Side-chain replacements in a minibinder against a bacterial glycosyltransferase

The starting design is a 66-residue minibinder that lays two helices against a mostly helical stretch of its target, a bacterial glycosyltransferase family 2 protein.

Target sequence: MTEISVVIITFNEERNIERCLRSVLSVADDIVVVDSFSTDKTEEICSRYPVRFIAHKFEGHIEQKNRAITQAKFPHVLSLDADEELDEQLIKSIAEVKNNWQYDGYYFNRLTNYCGKWIYHCGWYPDKKLRLWDSRKGAWAGENPHDRYDMIPDSTNKYIAGNLNHYSYYSIADHLMQVNKFTDIASRELFKKNKKPSLFDITFRPWWKFVRDYFFRAGFLDGYYGFVICIISAHANFLKYAKLRQMWKMKI

Starting design: SEENKEQIELIKESGAEEKQFIKETAEEALDKAGGDKALKKVIRAMYRTVMPIHRAWMRALLNLFA

Computed backbone of the complex, before any changes:
Amino acid sequence: MTEISVVIITFNEERNIERCLRSVLSVADDIVVVDSFSTDKTEEICSRYPVRFIAHKFEGHIEQKNRAITQAKFPHVLSLDADEELDEQLIKSIAEVKNNWQYDGYYFNRLTNYCGKWIYHCGWYPDKKLRLWDSRKGAWAGENPHDRYDMIPDSTNKYIAGNLNHYSYYSIADHLMQVNKFTDIASRELFKKNKKPSLFDITFRPWWKFVRDYFFRAGFLDGYYGFVICIISAHANFLKYAKLRQMWKMKI
Amino acid sequence: SEENKEQIELIKESGAEEKQFIKETAEEALDKAGGDKALKKVIRAMYRTVMPIHRAWMRALLNLFA
């Protein structure tokens, strides 16, 4: 039976961390939490579980995730965010992998909870995540929010059944705060690549984003919150290009 | 003006890119619908609605710089 280390990074996750920890107890042989000096009850909650709690200053998402891997007791690692939870099927799938580890890495889908609603459409699901792997064969790379685990060439990966539940939005306000942050990042990335925005980008693309997500990607099947998500996602598309245009105007 | 000429070219470039994206999105949706004939009919109707709107939108934007 292959032993696995579960690694988690945290900052002010008192609302989420207990659910995450409970979901891994039956499959984890080692649990590492690397905390960025939380000021809420995160540490207190973690102290009630068999975790190795390590405080370290935050130098970036990629850096903190890779640091958590270096603290792992075992080379086979399951990497989770504090607001994530293994579902019952995924727990069974991971237990099966532990009994017969055959691939370099294993991927599964992440399922997002939005204000209490599980979102299966809107272009949000399926959402493939590579989170269980032989850590000797890769590392986290990229930049937030485009973090990805990069494995060495010719590595093998296998899909396993079950969902990684993701509690990313407890309110519409939470969603709007993230939209503002991420559209700043996305517009800056486009600016660095010398993308010049047109009025087409600012006007048509947001409209098409809504139509695509709500109608072609069946967002209407996610009910009221599906509509809310698609409206906000279209607005995010607008903001990205509007902020990009503002950057070009200020380049003088 | 040079700014107007640049906007015209950027609009044409972005418009062509998104036209292709609309087509690809519709094709993906039809593929996912499988054997569901009623759903495919709805998807085709949505595509036939979107494409004239894209064309009219392009015309309106280009006329701002004509």

The binder's first helix runs from a target loop at Lys196, Pro197 and Ser198, past the aromatic rings of Phe200, Phe204 and Trp208, to Arg212, Phe216 and Arg217. Its second helix makes mainly hydrophobic contacts, sharing those rings and also covering target Leu199, Trp207 and Phe215. All structures and outcomes here are computed rather than measured, so real binding may differ. Each variant makes one replacement in the best design so far, initially the starting design, and is compared with it.

The first variant is Q7E. Binder Gln7, in the first helix, hydrogen bonds to the backbone of target Pro197 and Leu199. The replacement is predicted to impair binding severely. Glu7 keeps the bond to Leu199 and forms a salt bridge with target Arg245, but the bond to Pro197 disappears, as does the packing of binder Glu18 against target Arg205. A glutamine amide both donates and accepts hydrogen bonds, whereas a charged glutamate only accepts them, which probably makes it a poorer match for this backbone.

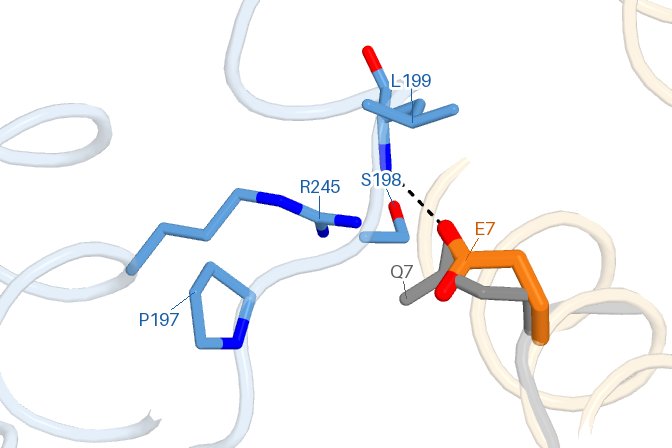
Q7E beside target Pro197, Ser198, Leu199 and Arg245, with the old side chain in gray, the new one in orange and target residues in blue. Here and below, any dashes link polar atoms that lie close in one sampled model; the text follows the consensus of the predictions, so the two can differ.

In the second helix, H54N replaces a histidine that rests against target Phe200 and Phe204. The result is a predicted loss. Asn54 reaches only Phe204, while elsewhere binder Ser14 gains a hydrogen bond to target Ser198 and binder Ile43 loses its packing with target Phe216. A small polar amide likely covers the two phenylalanines less well than a ring does.

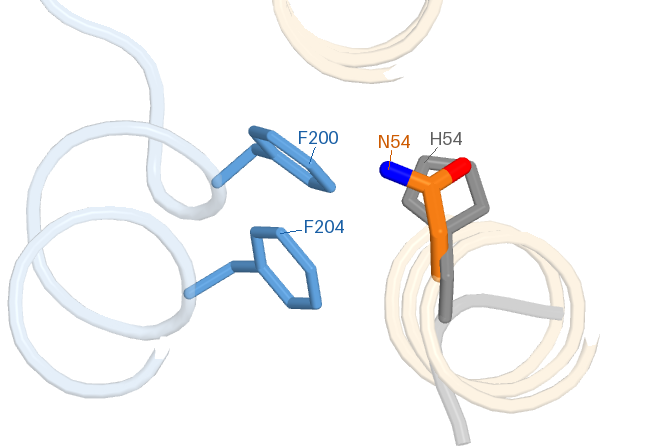
H54N with target Phe200 and Phe204.

L61I alters a leucine farther along that helix, in contact with target Leu199 and Phe200. It is predicted to be tolerated, but brings no gain and is not kept. Ile61 touches the same residues, suggesting that either branched hydrophobic shape serves here, although binder Leu10 and Ile43 loosen from target Ser198 and Phe216, respectively.

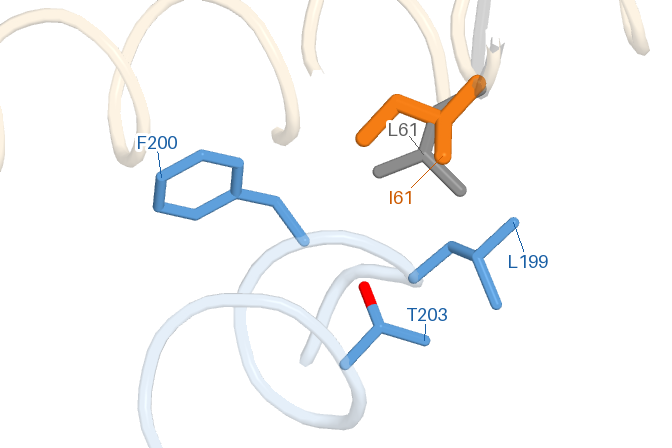
L61I with target Leu199, Phe200 and Thr203.

A26I enlarges a first-helix alanine that only grazes target Phe216. This is predicted to be damaging. Ile26 does pack against Phe216, and the bond from binder Ser14 to target Ser198 appears, but binder Ile11 loses contact with target Phe200. Added bulk at one end of the helix may disturb how the other end sits.

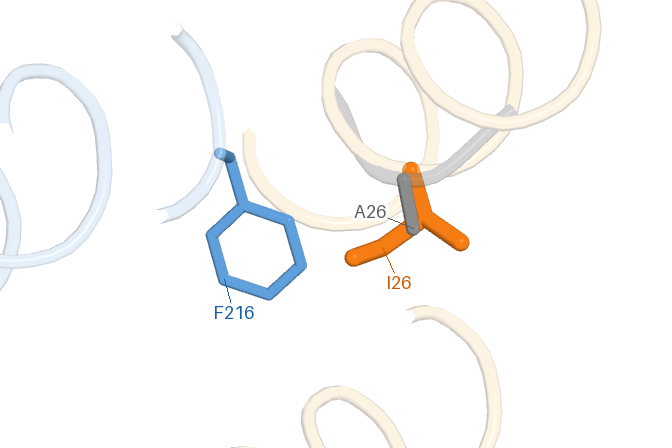
A26I with target Phe216.

F21L exchanges a first-helix phenylalanine that lies against target Arg212. Predicted binding is about the same, and the starting design stays in place. Leu21 makes no lasting contact with the target, so the ring's contact with the arginine seems to contribute little.

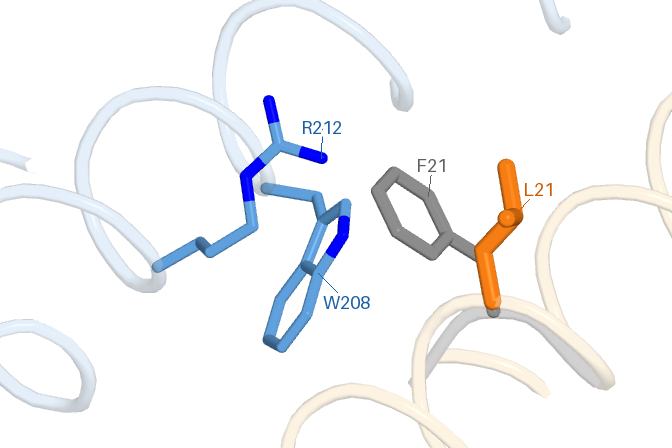
F21L with target Trp208 and Arg212.

Near the binder's amino terminus, E6L replaces a glutamate that forms a salt bridge with target Lys196. The change is predicted to be neutral and is not carried forward. Leu6 has no consistent partner on the target. The salt bridge appears dispensable, as is common for charge pairs that compete with water.

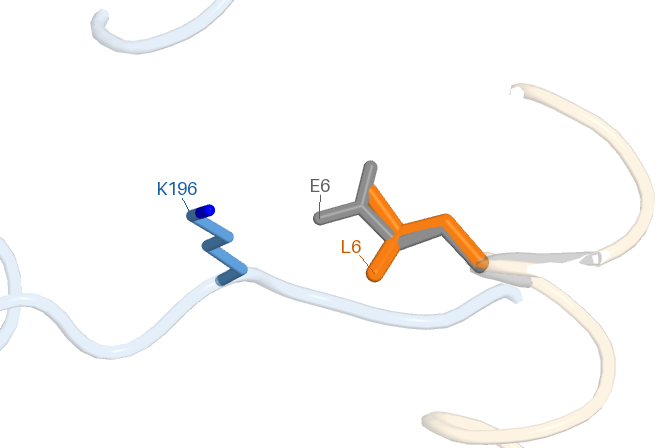
E6L with target Lys196.

Q7M puts methionine in place of the glutamine that bonds to the backbone of target Pro197 and Leu199. A large predicted loss follows. The variant cannot be placed reliably on the target, so its contacts are unknown. Methionine is similar to glutamine in length but has no amide, which points to the hydrogen bonds as the important feature.

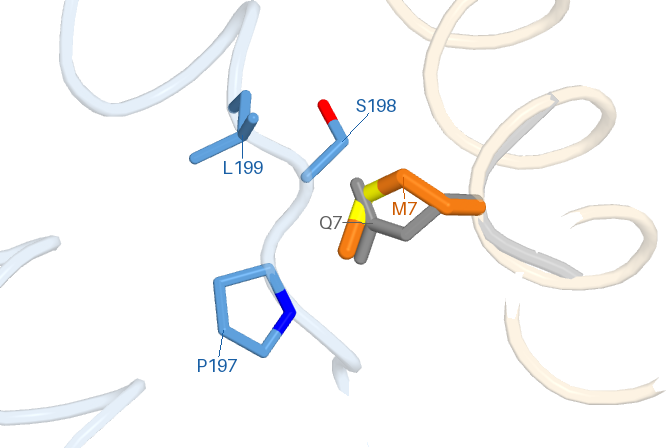
Q7M laid onto the earlier design's pose, with target Pro197, Ser198 and Leu199.

M58F changes a second-helix methionine that leans on target Phe200. It is predicted to impair binding. Phe58 only brushes Phe200, and binder Glu18 stops packing against target Trp208, though binder Ser14 gains the bond to target Ser198. A flexible methionine can probably settle into a space that a rigid ring fits poorly.

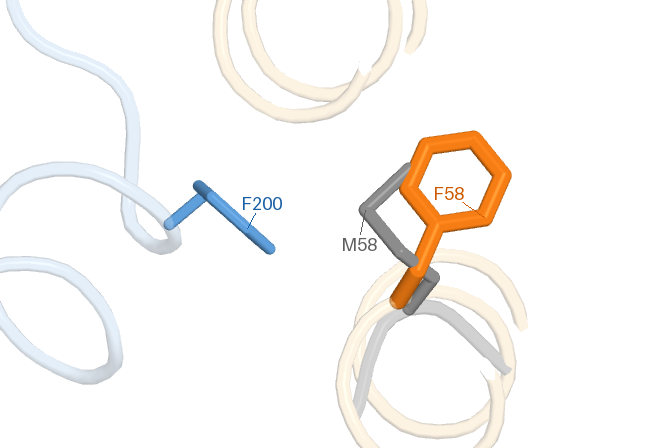
M58F with target Phe200.

Q7I brings a branched hydrophobic residue to the position where binder Gln7 meets the backbone of target Pro197 and Leu199. The replacement is predicted to be highly damaging, and no dependable bound arrangement emerges. Isoleucine's side chain cannot form hydrogen bonds, so the likely explanation is again the missing amide.

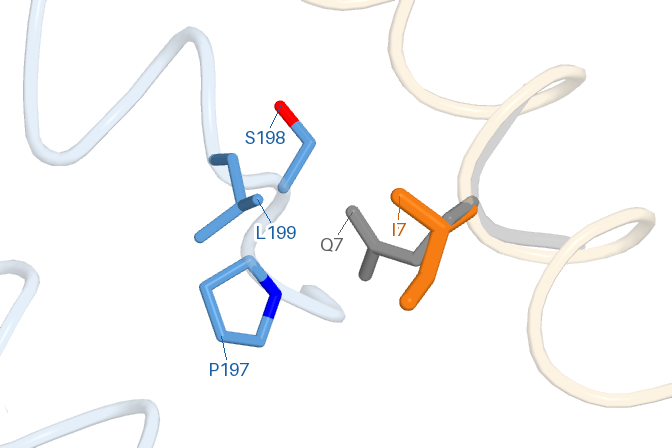
Q7I laid onto the earlier design's pose, with target Pro197, Ser198 and Leu199.

H54Y places tyrosine where binder His54 contacts target Phe200 and Phe204. It is predicted to improve binding, and this variant becomes the best design so far. Tyr54 keeps both partners, while binder Ile43 eases away from target Phe216. Since the partners are unchanged, the contacts alone do not explain the gain. Plausibly the larger ring covers the phenylalanines more fully, which also fits the predicted loss with the smaller asparagine.

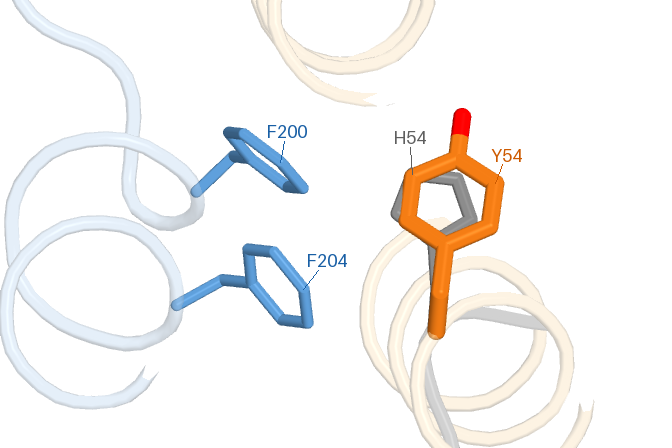
H54Y with target Phe200 and Phe204.

With Tyr54 carried forward, Q7E is tried again. Binder Gln7 now packs against target Ser198 as well as bonding to the backbone of Pro197 and Leu199. The predicted loss is large, and this time the binder's placement is uncertain. Tyrosine in the second helix apparently cannot make up for losing the glutamine's hydrogen bond donor.

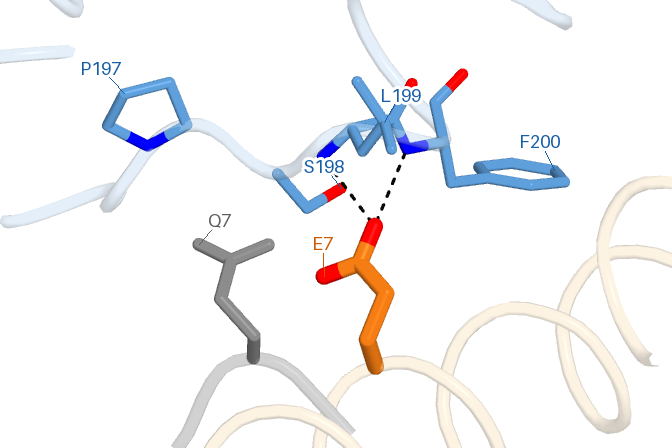
Q7E with target Pro197, Ser198, Leu199 and Phe200.

E6F substitutes an aromatic ring for the glutamate paired with target Lys196. This is predicted to impair binding greatly. Phe6 packs against the lysine and binder Ser14 bonds to target Ser198, but binder Gln7 loses its backbone hydrogen bonds and binder Ile11 leaves target Phe200. Leucine is tolerated here in the starting design, so the likelier cause is the ring dislodging its neighbor Gln7, rather than the missing charge.

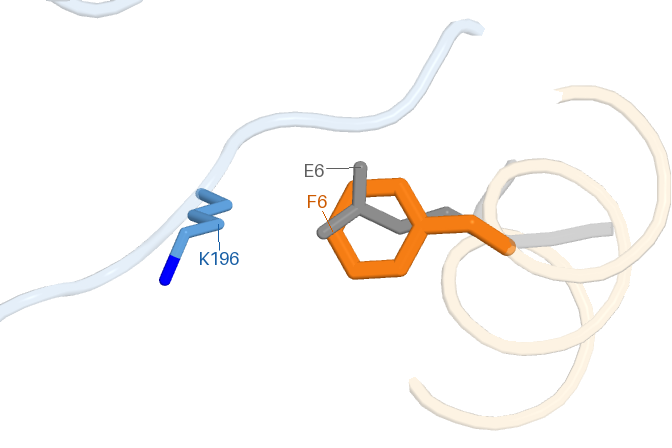
E6F with target Lys196.

V50I adds one carbon to a second-helix valine nestled among target Trp207, Trp208 and Phe216. The outcome is a predicted loss. Ile50 retains those neighbors and also reaches target Val211, but binder Met46 no longer packs against target Phe215. Valine may already fill this space, so that extra volume pushes the adjacent helical turn away.

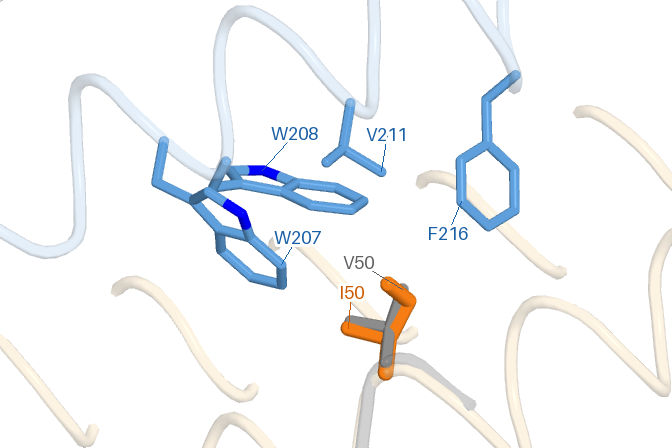
V50I with target Trp207, Trp208, Val211 and Phe216.

E17P replaces a first-helix glutamate that forms a salt bridge with target Arg205. It is predicted to be damaging. Pro17 makes no stable target contact, and the surrounding interface rearranges. Binder Ser14 gains hydrogen bonds to target Ser198 and Arg205, and binder Glu18 gains one to target Trp208. Meanwhile binder Gln7 loses its bond to target Pro197, and binder Ile11 and Glu18 lose packing with target Phe200 and Arg205, respectively. Proline lacks a backbone amide hydrogen and probably distorts the helix, an effect that cannot be separated here from the loss of the salt bridge.

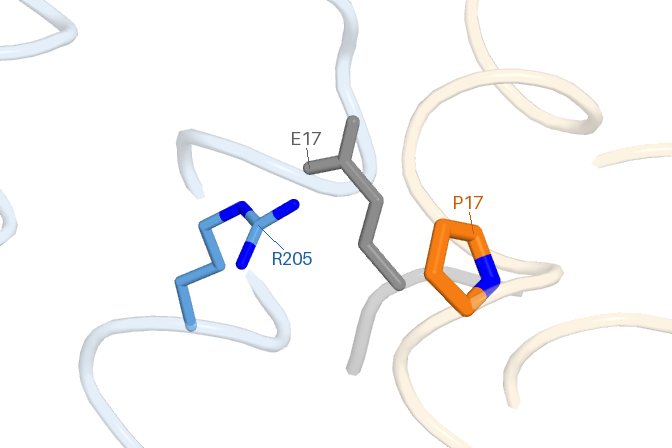
E17P with target Arg205.

E18V changes the next glutamate, which lies against target Phe200, Phe204, Arg205 and Trp208 and pairs its charge with Arg205. The replacement brings a large predicted loss, leaving no trustworthy picture of the complex. Glutamate seems to do two jobs here, offering its carbon chain to the rings and its carboxylate to the arginine. Valine is shorter, uncharged and less suited to a helix.

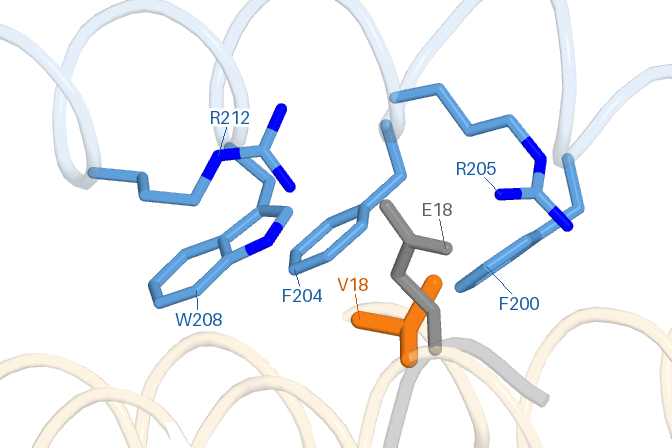
E18V with target Phe200, Phe204, Arg205, Trp208 and Arg212.

I43V shortens a second-helix isoleucine that now only skims target Phe216. Binding is predicted to be essentially unchanged, and isoleucine is retained. Val43 has the same glancing contact, consistent with a position that adds little to the interface.

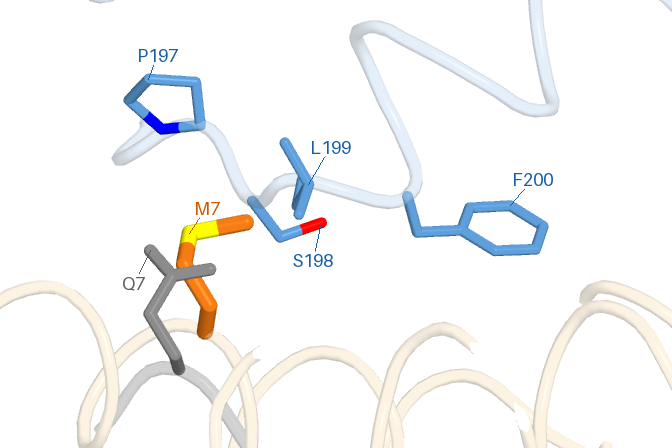
Q7M laid onto the earlier design's pose, with target Pro197, Ser198, Leu199 and Phe200.

Q7M is also tried on the Tyr54 design, just ahead of I43V, replacing the glutamine that touches target Ser198 and bonds to the backbone of Pro197 and Leu199. It is predicted to be severely damaging, and once more no reliable placement results, probably for want of the amide. After Q7M and then I43V, the best design so far is unchanged.

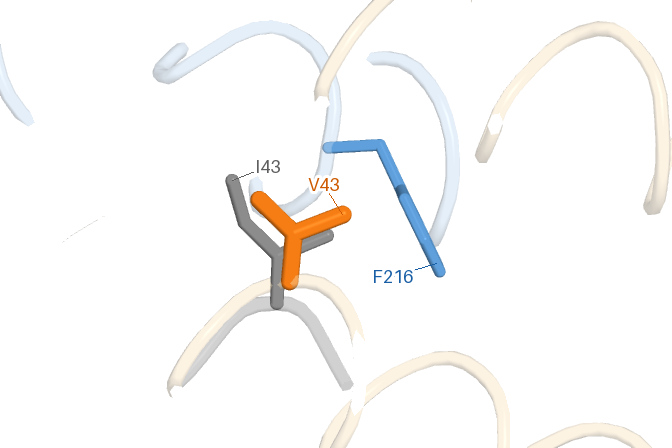
I43V with target Phe216.

F21D puts aspartate in place of the first-helix phenylalanine resting on target Arg212. The replacement is predicted to be advantageous and is kept. Asp21 forms a salt bridge with Arg212 and a hydrogen bond with target Trp208, while binder Glu18 gives up its packing against that tryptophan. Since leucine here makes little difference, the gain probably comes from the new polar contacts and not from removing the ring. A carboxylate can complement both the arginine's positive charge and the tryptophan's indole NH.

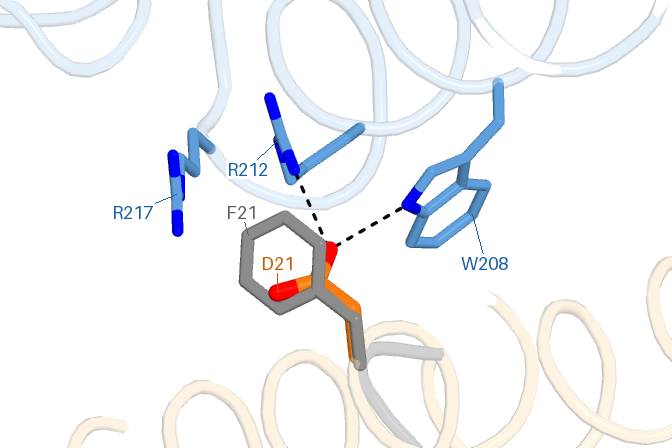
F21D with target Trp208, Arg212 and Arg217.

The best design overall carries H54Y and F21D. It is predicted to bind far better than the starting design, and its interface is modelled with confidence.

Final design: SEENKEQIELIKESGAEEKQDIKETAEEALDKAGGDKALKKVIRAMYRTVMPIYRAWMRALLNLFA

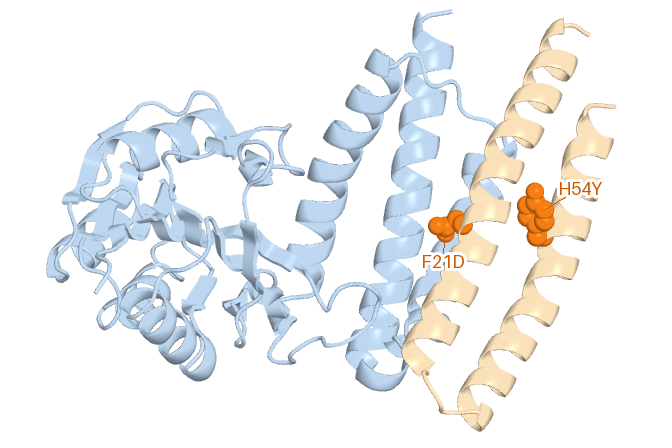
The whole final complex, with the target in pale blue, the binder in pale orange and binder Asp21 and Tyr54 as orange spheres.

The predictions favor a binder that covers this target's aromatic surface while meeting the polar groups along its edge. In the first helix, they favor glutamine at position 7 for the backbone of target Pro197 and Leu199, glutamate at 18 for target Arg205 and the nearby rings, and aspartate at 21 for target Arg212 and Trp208. In the second helix, they favor a compact valine at 50, tyrosine at 54 against target Phe200 and Phe204, and a flexible methionine at 58. Binder positions 43 and 61 tolerate the conservative replacements tried, and position 6 accepts leucine.

The predictions disfavor trading away the amide at binder position 7, placing phenylalanine at 6 or 58, introducing proline at 17 or valine at 18, and shrinking the ring at 54 to an amide. They also disfavor the extra bulk of isoleucine at 26 or 50, where a new local contact comes with the loss of an existing one elsewhere.